Substitutions in a nanobody modelled against an actinomycete cupin

The binder covers a surface formed by several β-strands, their neighbouring loops and part of a helix on the target, a cupin from Actinomycetes. All structures and effects on binding described here are computed, and none is measured in a laboratory.

Target sequence: MSHPVDDDSKPVDLAALGATLLAATGEDHAGGRAAKTVLHEPGLRATVIALRAGHELAEHDAPPAATLYVHTGQVQLRSDGREQVLTVGQLIAIPHERHSLFAKTDAVVVLTVRYE

Starting nanobody (VHH): QVQLVESGGGSVQAGGSLRLSCAASGNISSLETMGWFRQAPGKEREGVAALLLRPGIAYYADSVKGRFTVSLDNAKNTVYLQMNSLKPEDTALYYCAAVPLDGDFVFAPPSKYAYWGQGTQVTVSA

Structure prediction before any mutation:
């Protein structure tokens, strides 16, 4: 009995995917946003998101646990009367309260979420 | 296979409210995003709102932001579009659409959505 290697574990090229998603933000009716979920496990999800400058992800209920990693550009994470600017290479735990994300420049981020 | 069924359309006067429903059935665990699109006569289909089902991130077109709200009832596998402060410009055929987990993009133009409902008419009179 053999166990072939699982192709679902191949690395994601964030630079290449990010560039593709940023280009897609300018396509017909894309609304300055494009995203791709790159990890699909029970209880764990990772999504690469491109935002054009001046666009935002709307407020939503806090996930149980999530991180935000900035691959390209600059964003603001806004929650509970606070805002925090994040730049290339930074990783932060997303607050447990409602939050939104605003792109100060064209940006590519990775949102990783644990959920039950 | 996934099926999407819209309901809740109708006629209202400007300033009124309607709530659209989109019930999903079939292999619904395979869905990543559910969204709402609309098409007025003689116009291209445009995105209205979308919801990334896990963890429930919502996105809105600028023309409806602050007036429309998308939400999910996980127990019923139903996404709602609450439309408030309706304007005659909101008159259109409204479609529910979905992107599967293996789709190319989760916030994308209509051409990237794999599943579509048949539409529900919303008419807003002056």
């Amino acid at each position: 009995m053999s166990h072939p290697v699982d192709d679902d574990s191949k690395p994601v090229d964030l630079a290449a995917l990010g560039a593709t998603l940023l280009a897609a933000t300018g396509e017909d009716h894309a609304g300055g946003r494009a995203a791709k979920t790159v990890l699909h496990e029970p209880g764990l999800r990772a999504t690469v998101i491109a935002l054009r400058a001046g666009h935002e992800l709307a407020e939503h209920d806090a996930p149980p646990a999530a991180t935000l990693y900035v691959h390209t550009g600059q964003v603001q994470l806004r929650s509970d009367g606070r805002e925090q600017v994040l730049t290339v290479g930074q990783l932060i735990a997303i607050p447990h309260e409602r939050h939104s994300l605003f792109a100060k420049t064209d940006a590519v981020v990775v949102l990783t979420v644990r959920y039950e | 296979q996934v099926q999407l069924v819209e309901s809740g359309g109708g006629s209202v006067q400007a300033g009124g409210s309607l709530r659209l429903s989109c019930a999903a059935s079939g292999n619904i665990s395979s869905l990543e995003t559910m969204g709402w699109f609309r098409q007025a006569p003689g116009k291209e289909r445009e995105g209205v709102a979308a919801l990334l089902l896990r963890p429930g991130i919502a996105y809105y077109a600028d023309s409806v932001k602050g007036r429309f709200t998308v939400s999910l009832d996980n127990a019923k596998n139903t996404v709602y579009l609450q439309m408030n402060s309706l304007k005659p410009e909101d008159t259109a055929l409204y479609y529910c659409a979905a992107v599967p987990l293996d789709g190319d993009f989760v916030f994308a133009p209509p051409s990237k959505y794999a599943y579509w409902g048949q539409g529900t008419q919303v008419t807003v009179s002056a």

Numbering is sequential along each chain and follows no antibody scheme. The binder meets the target mainly through its CDR2 and CDR3 loops, with some help from CDR1 and the framework. Each step makes substitutions in the reference, the best design so far, and is compared with it.

1. Introduced into the binder, D104->V gives a predicted affinity that is improved. This CDR3 position only grazes target A35 and K36, and valine adds a light touch on target L21. Nearby, binder D102 and F105 gain backbone hydrogen bonds to target K36 and A35, respectively, and F105 settles against target A34. Valine favours extended backbones and may help the loop align with the target strand. The substitution is carried forward.

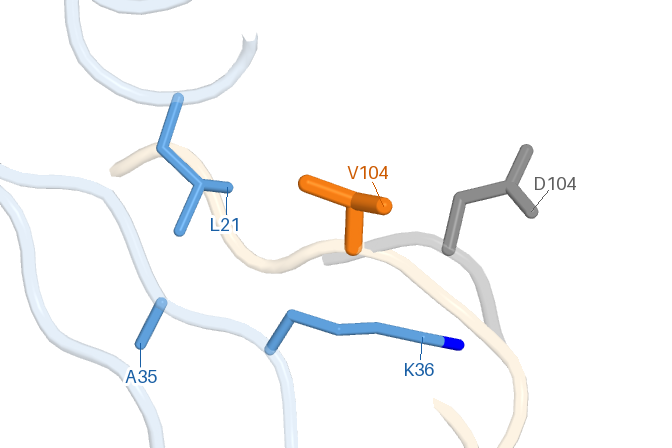
D104->V beside target L21, A35 and K36, with the old side chain gray, the new one orange and target residues blue. Each close-up shows one of several predicted models, with close polar atoms joined by dashes; the text counts only contacts that most of the models share.

2. Scoring of L31->T with R54->W against the target places the pair far below the reference in predicted binding. No reliable binding pose emerges. In the reference, binder L31 in CDR1 brushes target R45, while R54 in CDR2 lies against target R45 and Y115. Tryptophan removes a repulsion between arginines but may be too bulky, although its effect cannot be separated from that of threonine. Both are discarded.

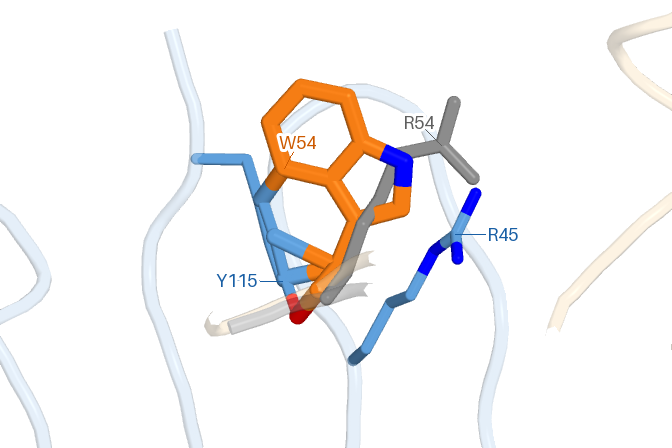
R54->W with target R45 and Y115.

3. Owing to E32->D, the modelled complex strengthens. In the reference, this CDR1 glutamate hydrogen-bonds to target T37, including its backbone. Aspartate gives up the backbone bond, stays bonded to T37 and forms a salt bridge with target R45. The shorter acid may sit better between the two, though glutamate also reaches R45 in the starting design. D32 joins the reference.

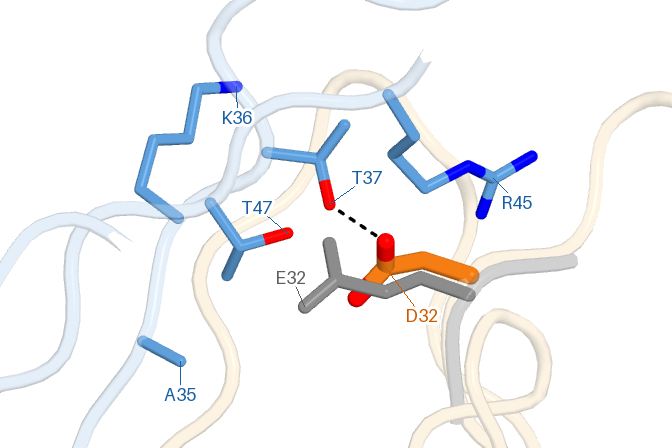
E32->D among target A35, K36, T37, R45 and T47.

4. With F107->A in the binder, the expected affinity is severely compromised. The CDR3 phenylalanine rests against target R33 and pairs with its backbone, whereas the alanine variant cannot be placed with confidence. The ring's contact with the long arginine side chain may matter in this particular background. F107 stays.

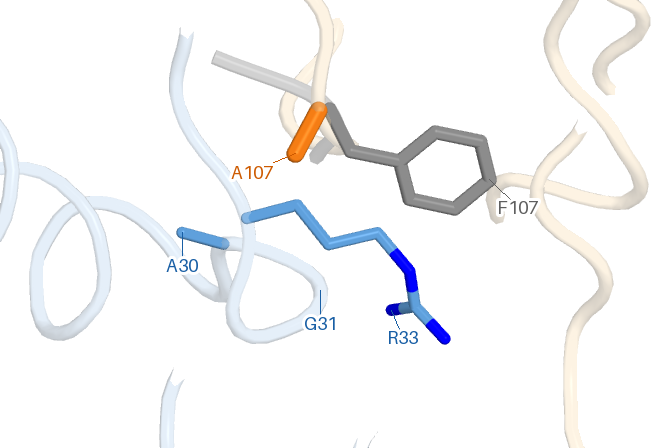
F107->A near target A30, G31 and R33.

5. Assessed against the target, L51->V is predicted to be about level with the reference. Leucine in CDR2 only skims target H60, and the shorter valine has no consistent contact, while binder A108 gains one with target H29. So marginal a contact apparently costs little to lose. The reference is unchanged.

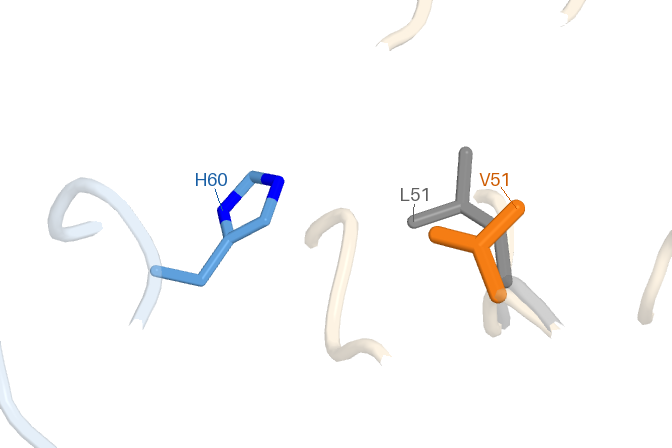
L51->V near target H60.

6. Owing to V99->A, G103->P and V104->D, all in CDR3, the complex is predicted to weaken greatly. It has no dependable pose. Binder V99 has no regular target contact, G103 hydrogen-bonds through its backbone to target K36, and D104 undoes step 1. Proline restricts the backbone and lacks an amide hydrogen, which makes it a plausible cause, but it is not tested alone. None is kept.

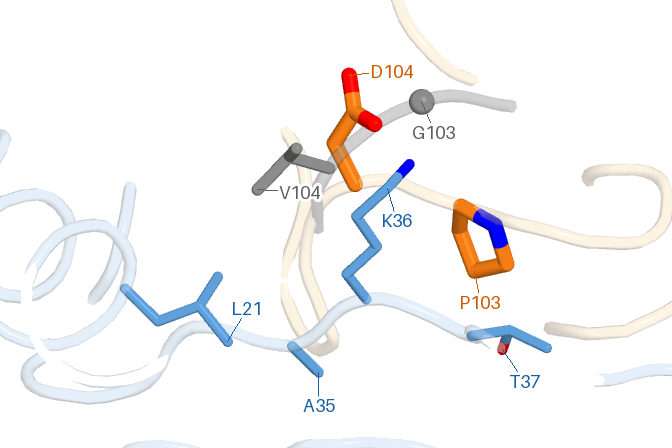
V104->D and G103->P beside target L21, A35, K36 and T37.

7. Introduced into the binder, F105->Y gives a computed affinity that is sharply reduced. Phenylalanine lies against target A34 and A35 and pairs with the A35 backbone, but tyrosine only grazes these residues. Binder V106 also loses target A24, and binder F107 loses its backbone bond to target R33. The added hydroxyl probably fits this largely nonpolar site poorly and displaces the surrounding stretch of CDR3. F105 is retained.

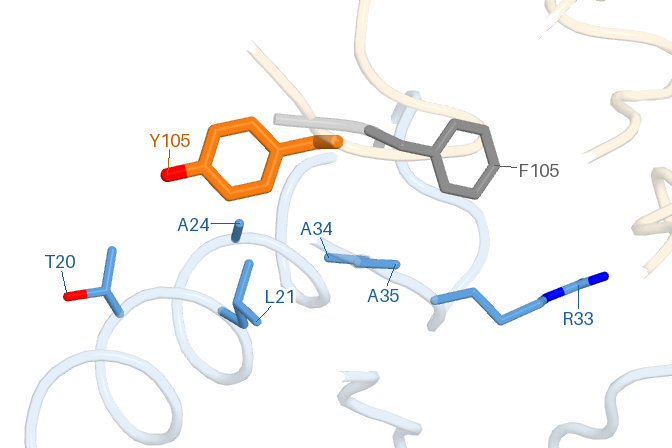
F105->Y among target T20, L21, A24, R33, A34 and A35.

8. Scoring of A58->W, L101->G and G103->M places the combination far below the reference in predicted binding. Its position on the target is unresolved. In the reference, binder A58 pairs backbones with target A58, binder L101 contacts target T37 and H40, and binder G103 bonds to target K36. Both CDR2 and CDR3 may be disturbed, so no single substitution can be blamed. All are dropped.

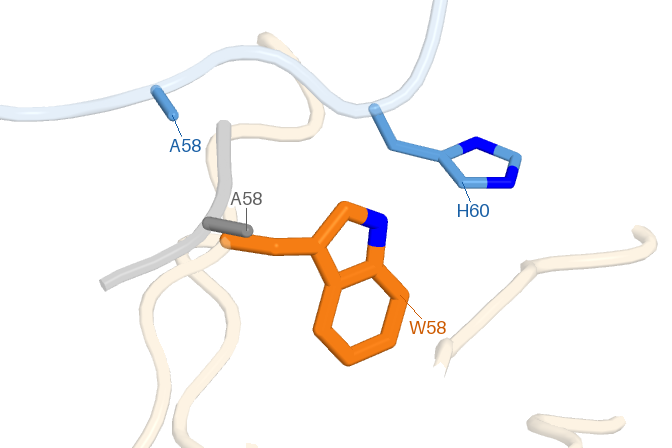
Binder A58->W near target A58 and H60.

9. After D102->E, the modelled complex holds about as before. Either acid at this CDR3 position makes a backbone hydrogen bond to target K36, and binder L101 now makes one too. Because the contact uses the backbone, side-chain length plausibly matters little. D102 remains in the reference.

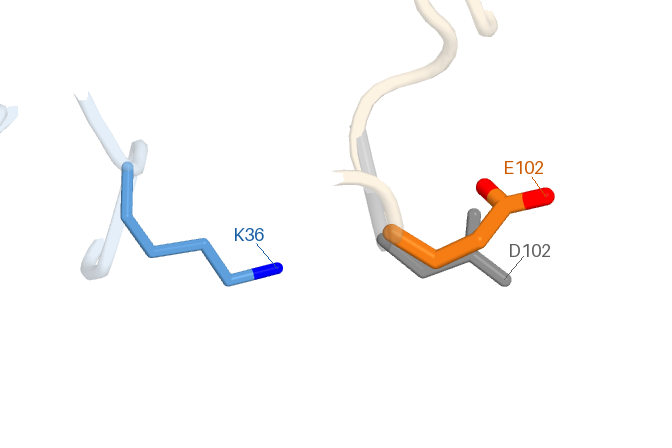
D102->E beside target K36.

10. In a binder carrying G56->P, predicted affinity is essentially conserved. The CDR2 glycine lies at the fringe of target E59 and H60, and proline keeps only a faint contact with H60. The loop seems to accept the more rigid residue here without benefit, and glycine stays.

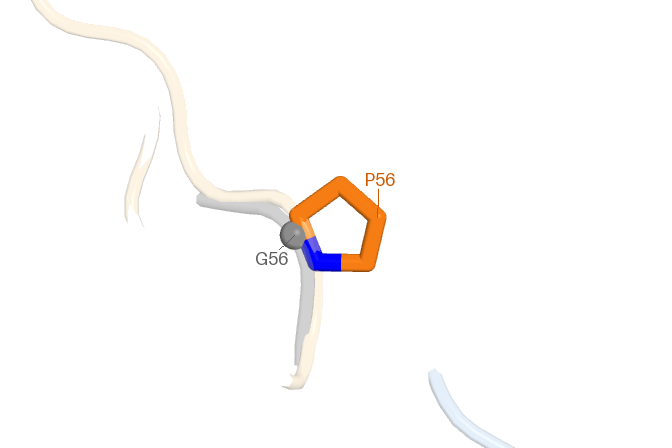
G56->P, with no target residue near enough to be drawn.

11. Evaluated together, P55->L, I57->V and F107->A rise above the reference in predicted binding. In CDR2, L55 extends proline's contacts with target L111 and V113 to R45 and T47, and V57 keeps target L57 but releases L111. Binder G56 gains a backbone bond with target D61, while binder Y59 loses target L57. In CDR3, A107 touches target G31 and R33 and preserves the R33 backbone bond. Better filling of the hydrophobic patch by leucine may explain why the alanine that fails in step 4 is now accepted, but no substitution is isolated. All three are carried forward.

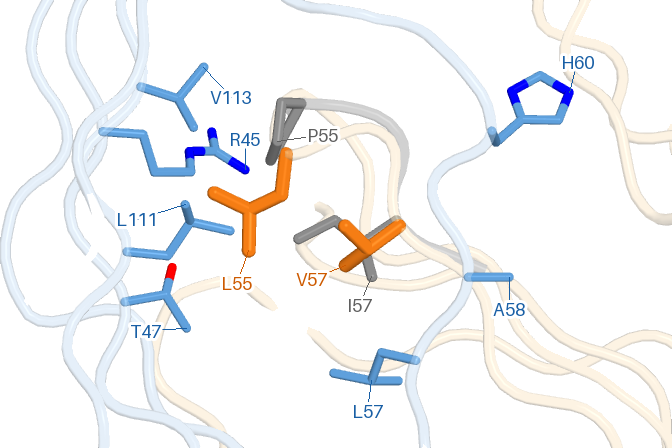
P55->L and I57->V against target R45, T47, L57, A58, H60, L111 and V113.

12. Owing to R54->N with A107->F, the computed complex weakens. Asparagine keeps target Y115 but loses both the contact with target R45 and the repulsion from it. F107 touches the same residues as alanine. Binder Y59, Y60 and V106 gain contacts with target L57, A58 and A34, respectively, but binder G56 loses its bond to target D61. Relieving the like-charge pairing thus brings no net gain in this combination, and neither substitution is kept.

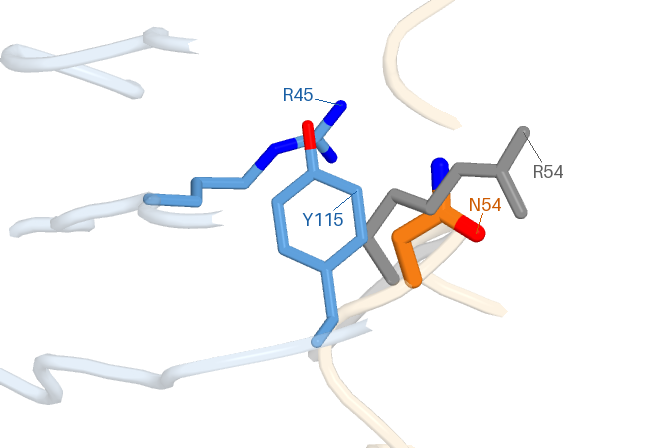
R54->N with target R45 and Y115.

13. Introduced together, L55->S, D102->G and V104->I give a predicted affinity that is heavily compromised. Serine hardly reaches target R45, T47, L111 and V113, which leucine covers, and binder G56 loses its bond to target D61. Although I104 sits more firmly against target L21, binder positions 102 and 103 lose their backbone bonds to target K36, and binder F105 leaves target A34. Both loops appear to loosen, and the reference stands.

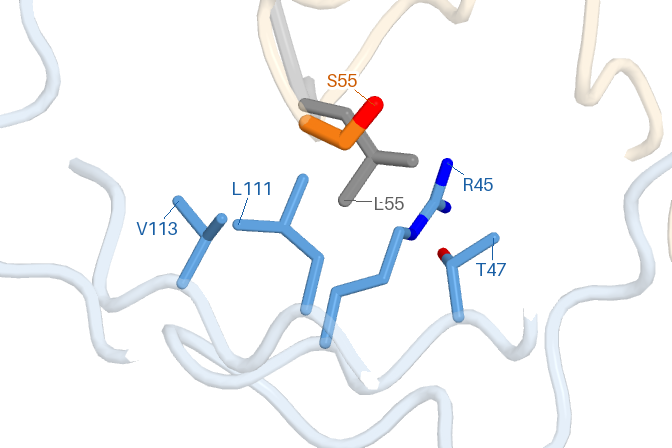
L55->S facing target R45, T47, L111 and V113.

14. Scoring of A108->G with P109->D places the pair above the reference in predicted binding. Binder A108 only brushes target G31, and neither P109 nor the new residues touch the target consistently. The contacts do not explain the gain, which might come from a change in CDR3 flexibility or charge. Both substitutions enter the reference.

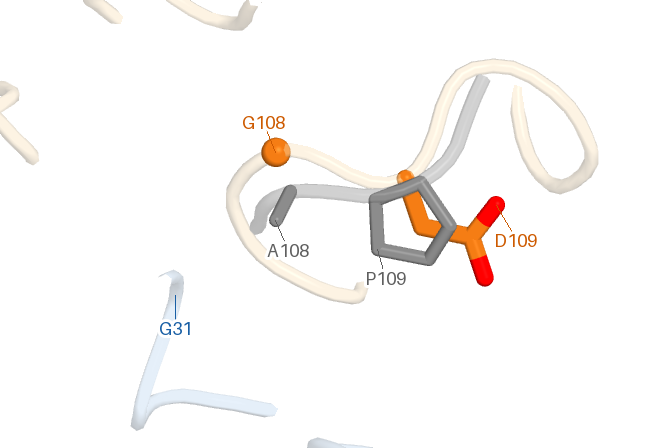
A108->G and P109->D near target G31.

15. As a result of A107->L, the complex is expected to weaken. Leucine keeps alanine's contacts with target G31 and R33, including the backbone bond, and binder Y59 regains target L57. No lost contact accounts for the decline, but extra bulk seems unhelpful at this position in the current background. A107 stays.

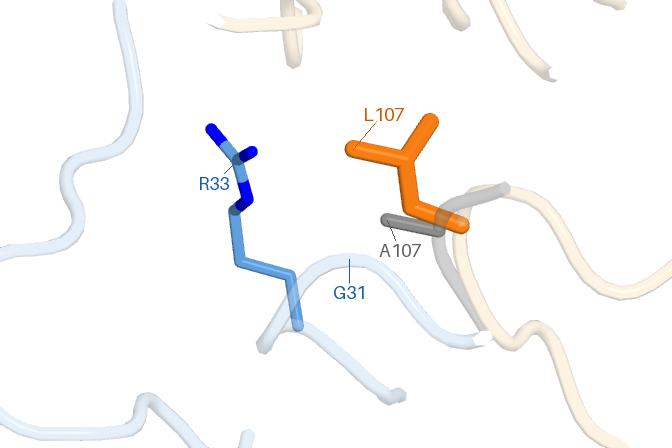
A107->L beside target G31 and R33.

16. Introduced alone into the binder, A58->W gives a modelled affinity that is lower. Tryptophan reaches target A35, I49 and L57 and makes a backbone hydrogen bond to target R33, but the pairing with the target A58 backbone disappears. Binder L55 gains target P63 and binder V104 gains target K36, while binder R54 and L55 lose target R45, and L55 also loses T47. The large ring appears to push CDR2 out of position, so alanine is kept.

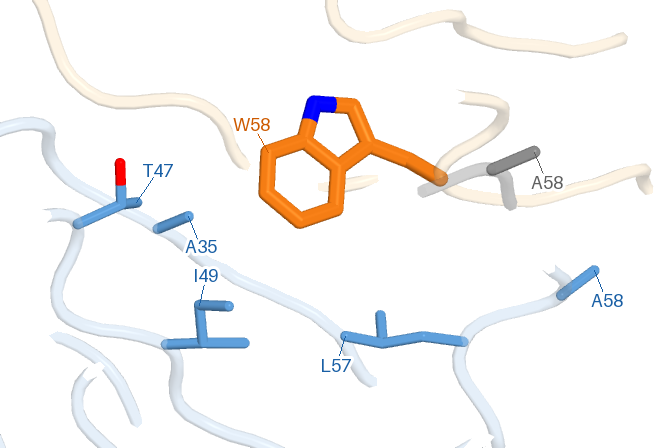
Binder A58->W among target A35, T47, I49, L57 and A58.

17. Scored against the target, F105->G falls below the reference in predicted binding. Glycine keeps the backbone bond with target A35 but loses the ring's contacts with target R33, A34 and A35, and binder G103 loses its bond to target K36. New contacts from binder Y59, L101 and V104 to target L57, T37 and K36, respectively, do not compensate. Together with step 7, this suggests that the site suits an unmodified phenyl ring. F105 remains.

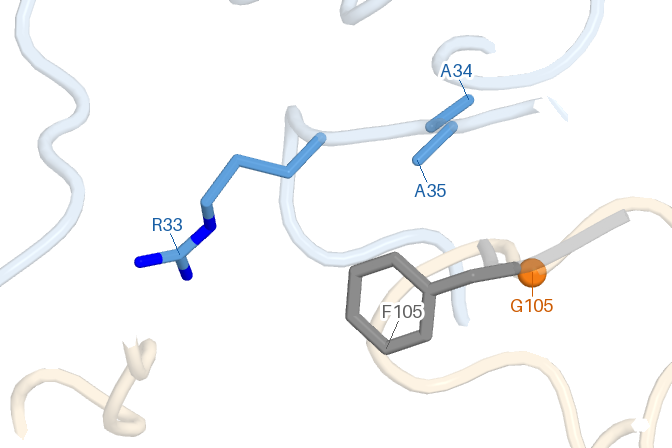
F105->G beside target R33, A34 and A35.

18. With D32->E, L51->H and A107->S, the predicted complex stays about as strong as before. E32 keeps the hydrogen bond to target T37 and the salt bridge with target R45. H51 trades leucine's firm contact with target H60 for light ones with H60 and D61. S107 bonds to the backbone of target A30, G31 and R33, and binder V57 and L101 gain target A58 and T37, respectively. Gains and losses may cancel, and the reference is unchanged.

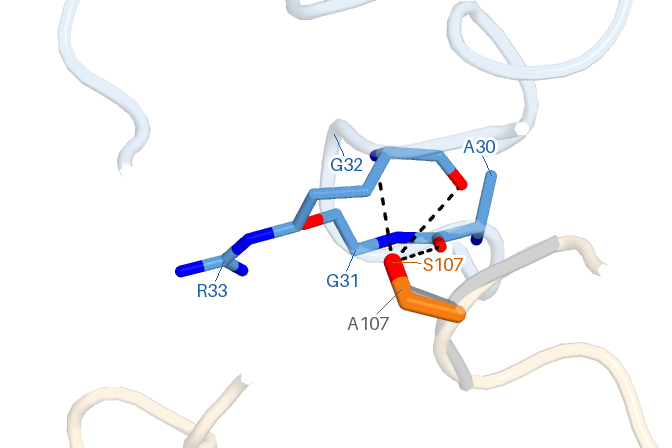
A107->S beside target A30, G31, G32 and R33.

The best design overall is that of step 14, which carries E32->D, P55->L, I57->V, D104->V, F107->A, A108->G and P109->D. It is predicted to bind far better than the starting design, and its interface is modelled with confidence.

Final nanobody: QVQLVESGGGSVQAGGSLRLSCAASGNISSLDTMGWFRQAPGKEREGVAALLLRLGVAYYADSVKGRFTVSLDNAKNTVYLQMNSLKPEDTALYYCAAVPLDGVFVAGDPSKYAYWGQGTQVTVSA

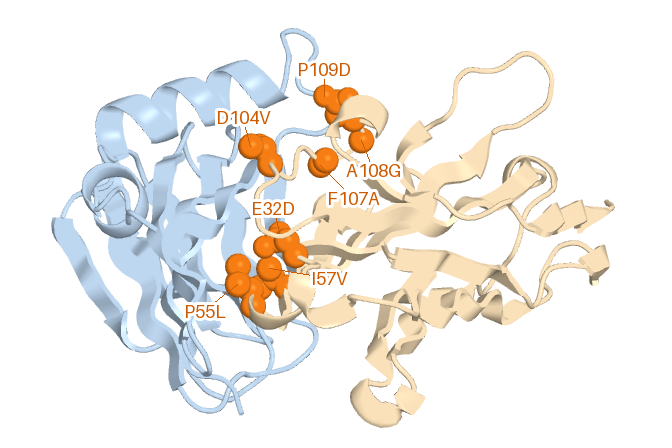
The whole final complex, with the target pale blue, the binder pale orange and side chains that differ from the start as orange spheres.

The predictions favour a binder that pairs both long loops with the target backbone. In CDR3, binder positions 102, 103, 105 and 107 bond along target R33 to K36, supported by phenylalanine at 105 and valine in place of aspartate at 104. Alanine suits 107 once CDR2 carries L55 and V57, and glycine and aspartate at 108 and 109 help as a pair for unclear reasons. In CDR2, the preferred design has leucine at 55 over target T47, L111 and V113, valine at 57 against target L57, and a small residue at 58 that permits pairing with target A58. In CDR1, it has an acid at 32, preferably aspartate, between target T37 and R45.

The predictions disfavour tyrosine or glycine at binder position 105, tryptophan at 58 and, in the final background, leucine at 107. Combinations that replace binder R54 or G103, or put serine at 55, also fare poorly, although individual responsibility is unresolved. Added contacts are not expected to help when they cost the backbone pairing of either loop.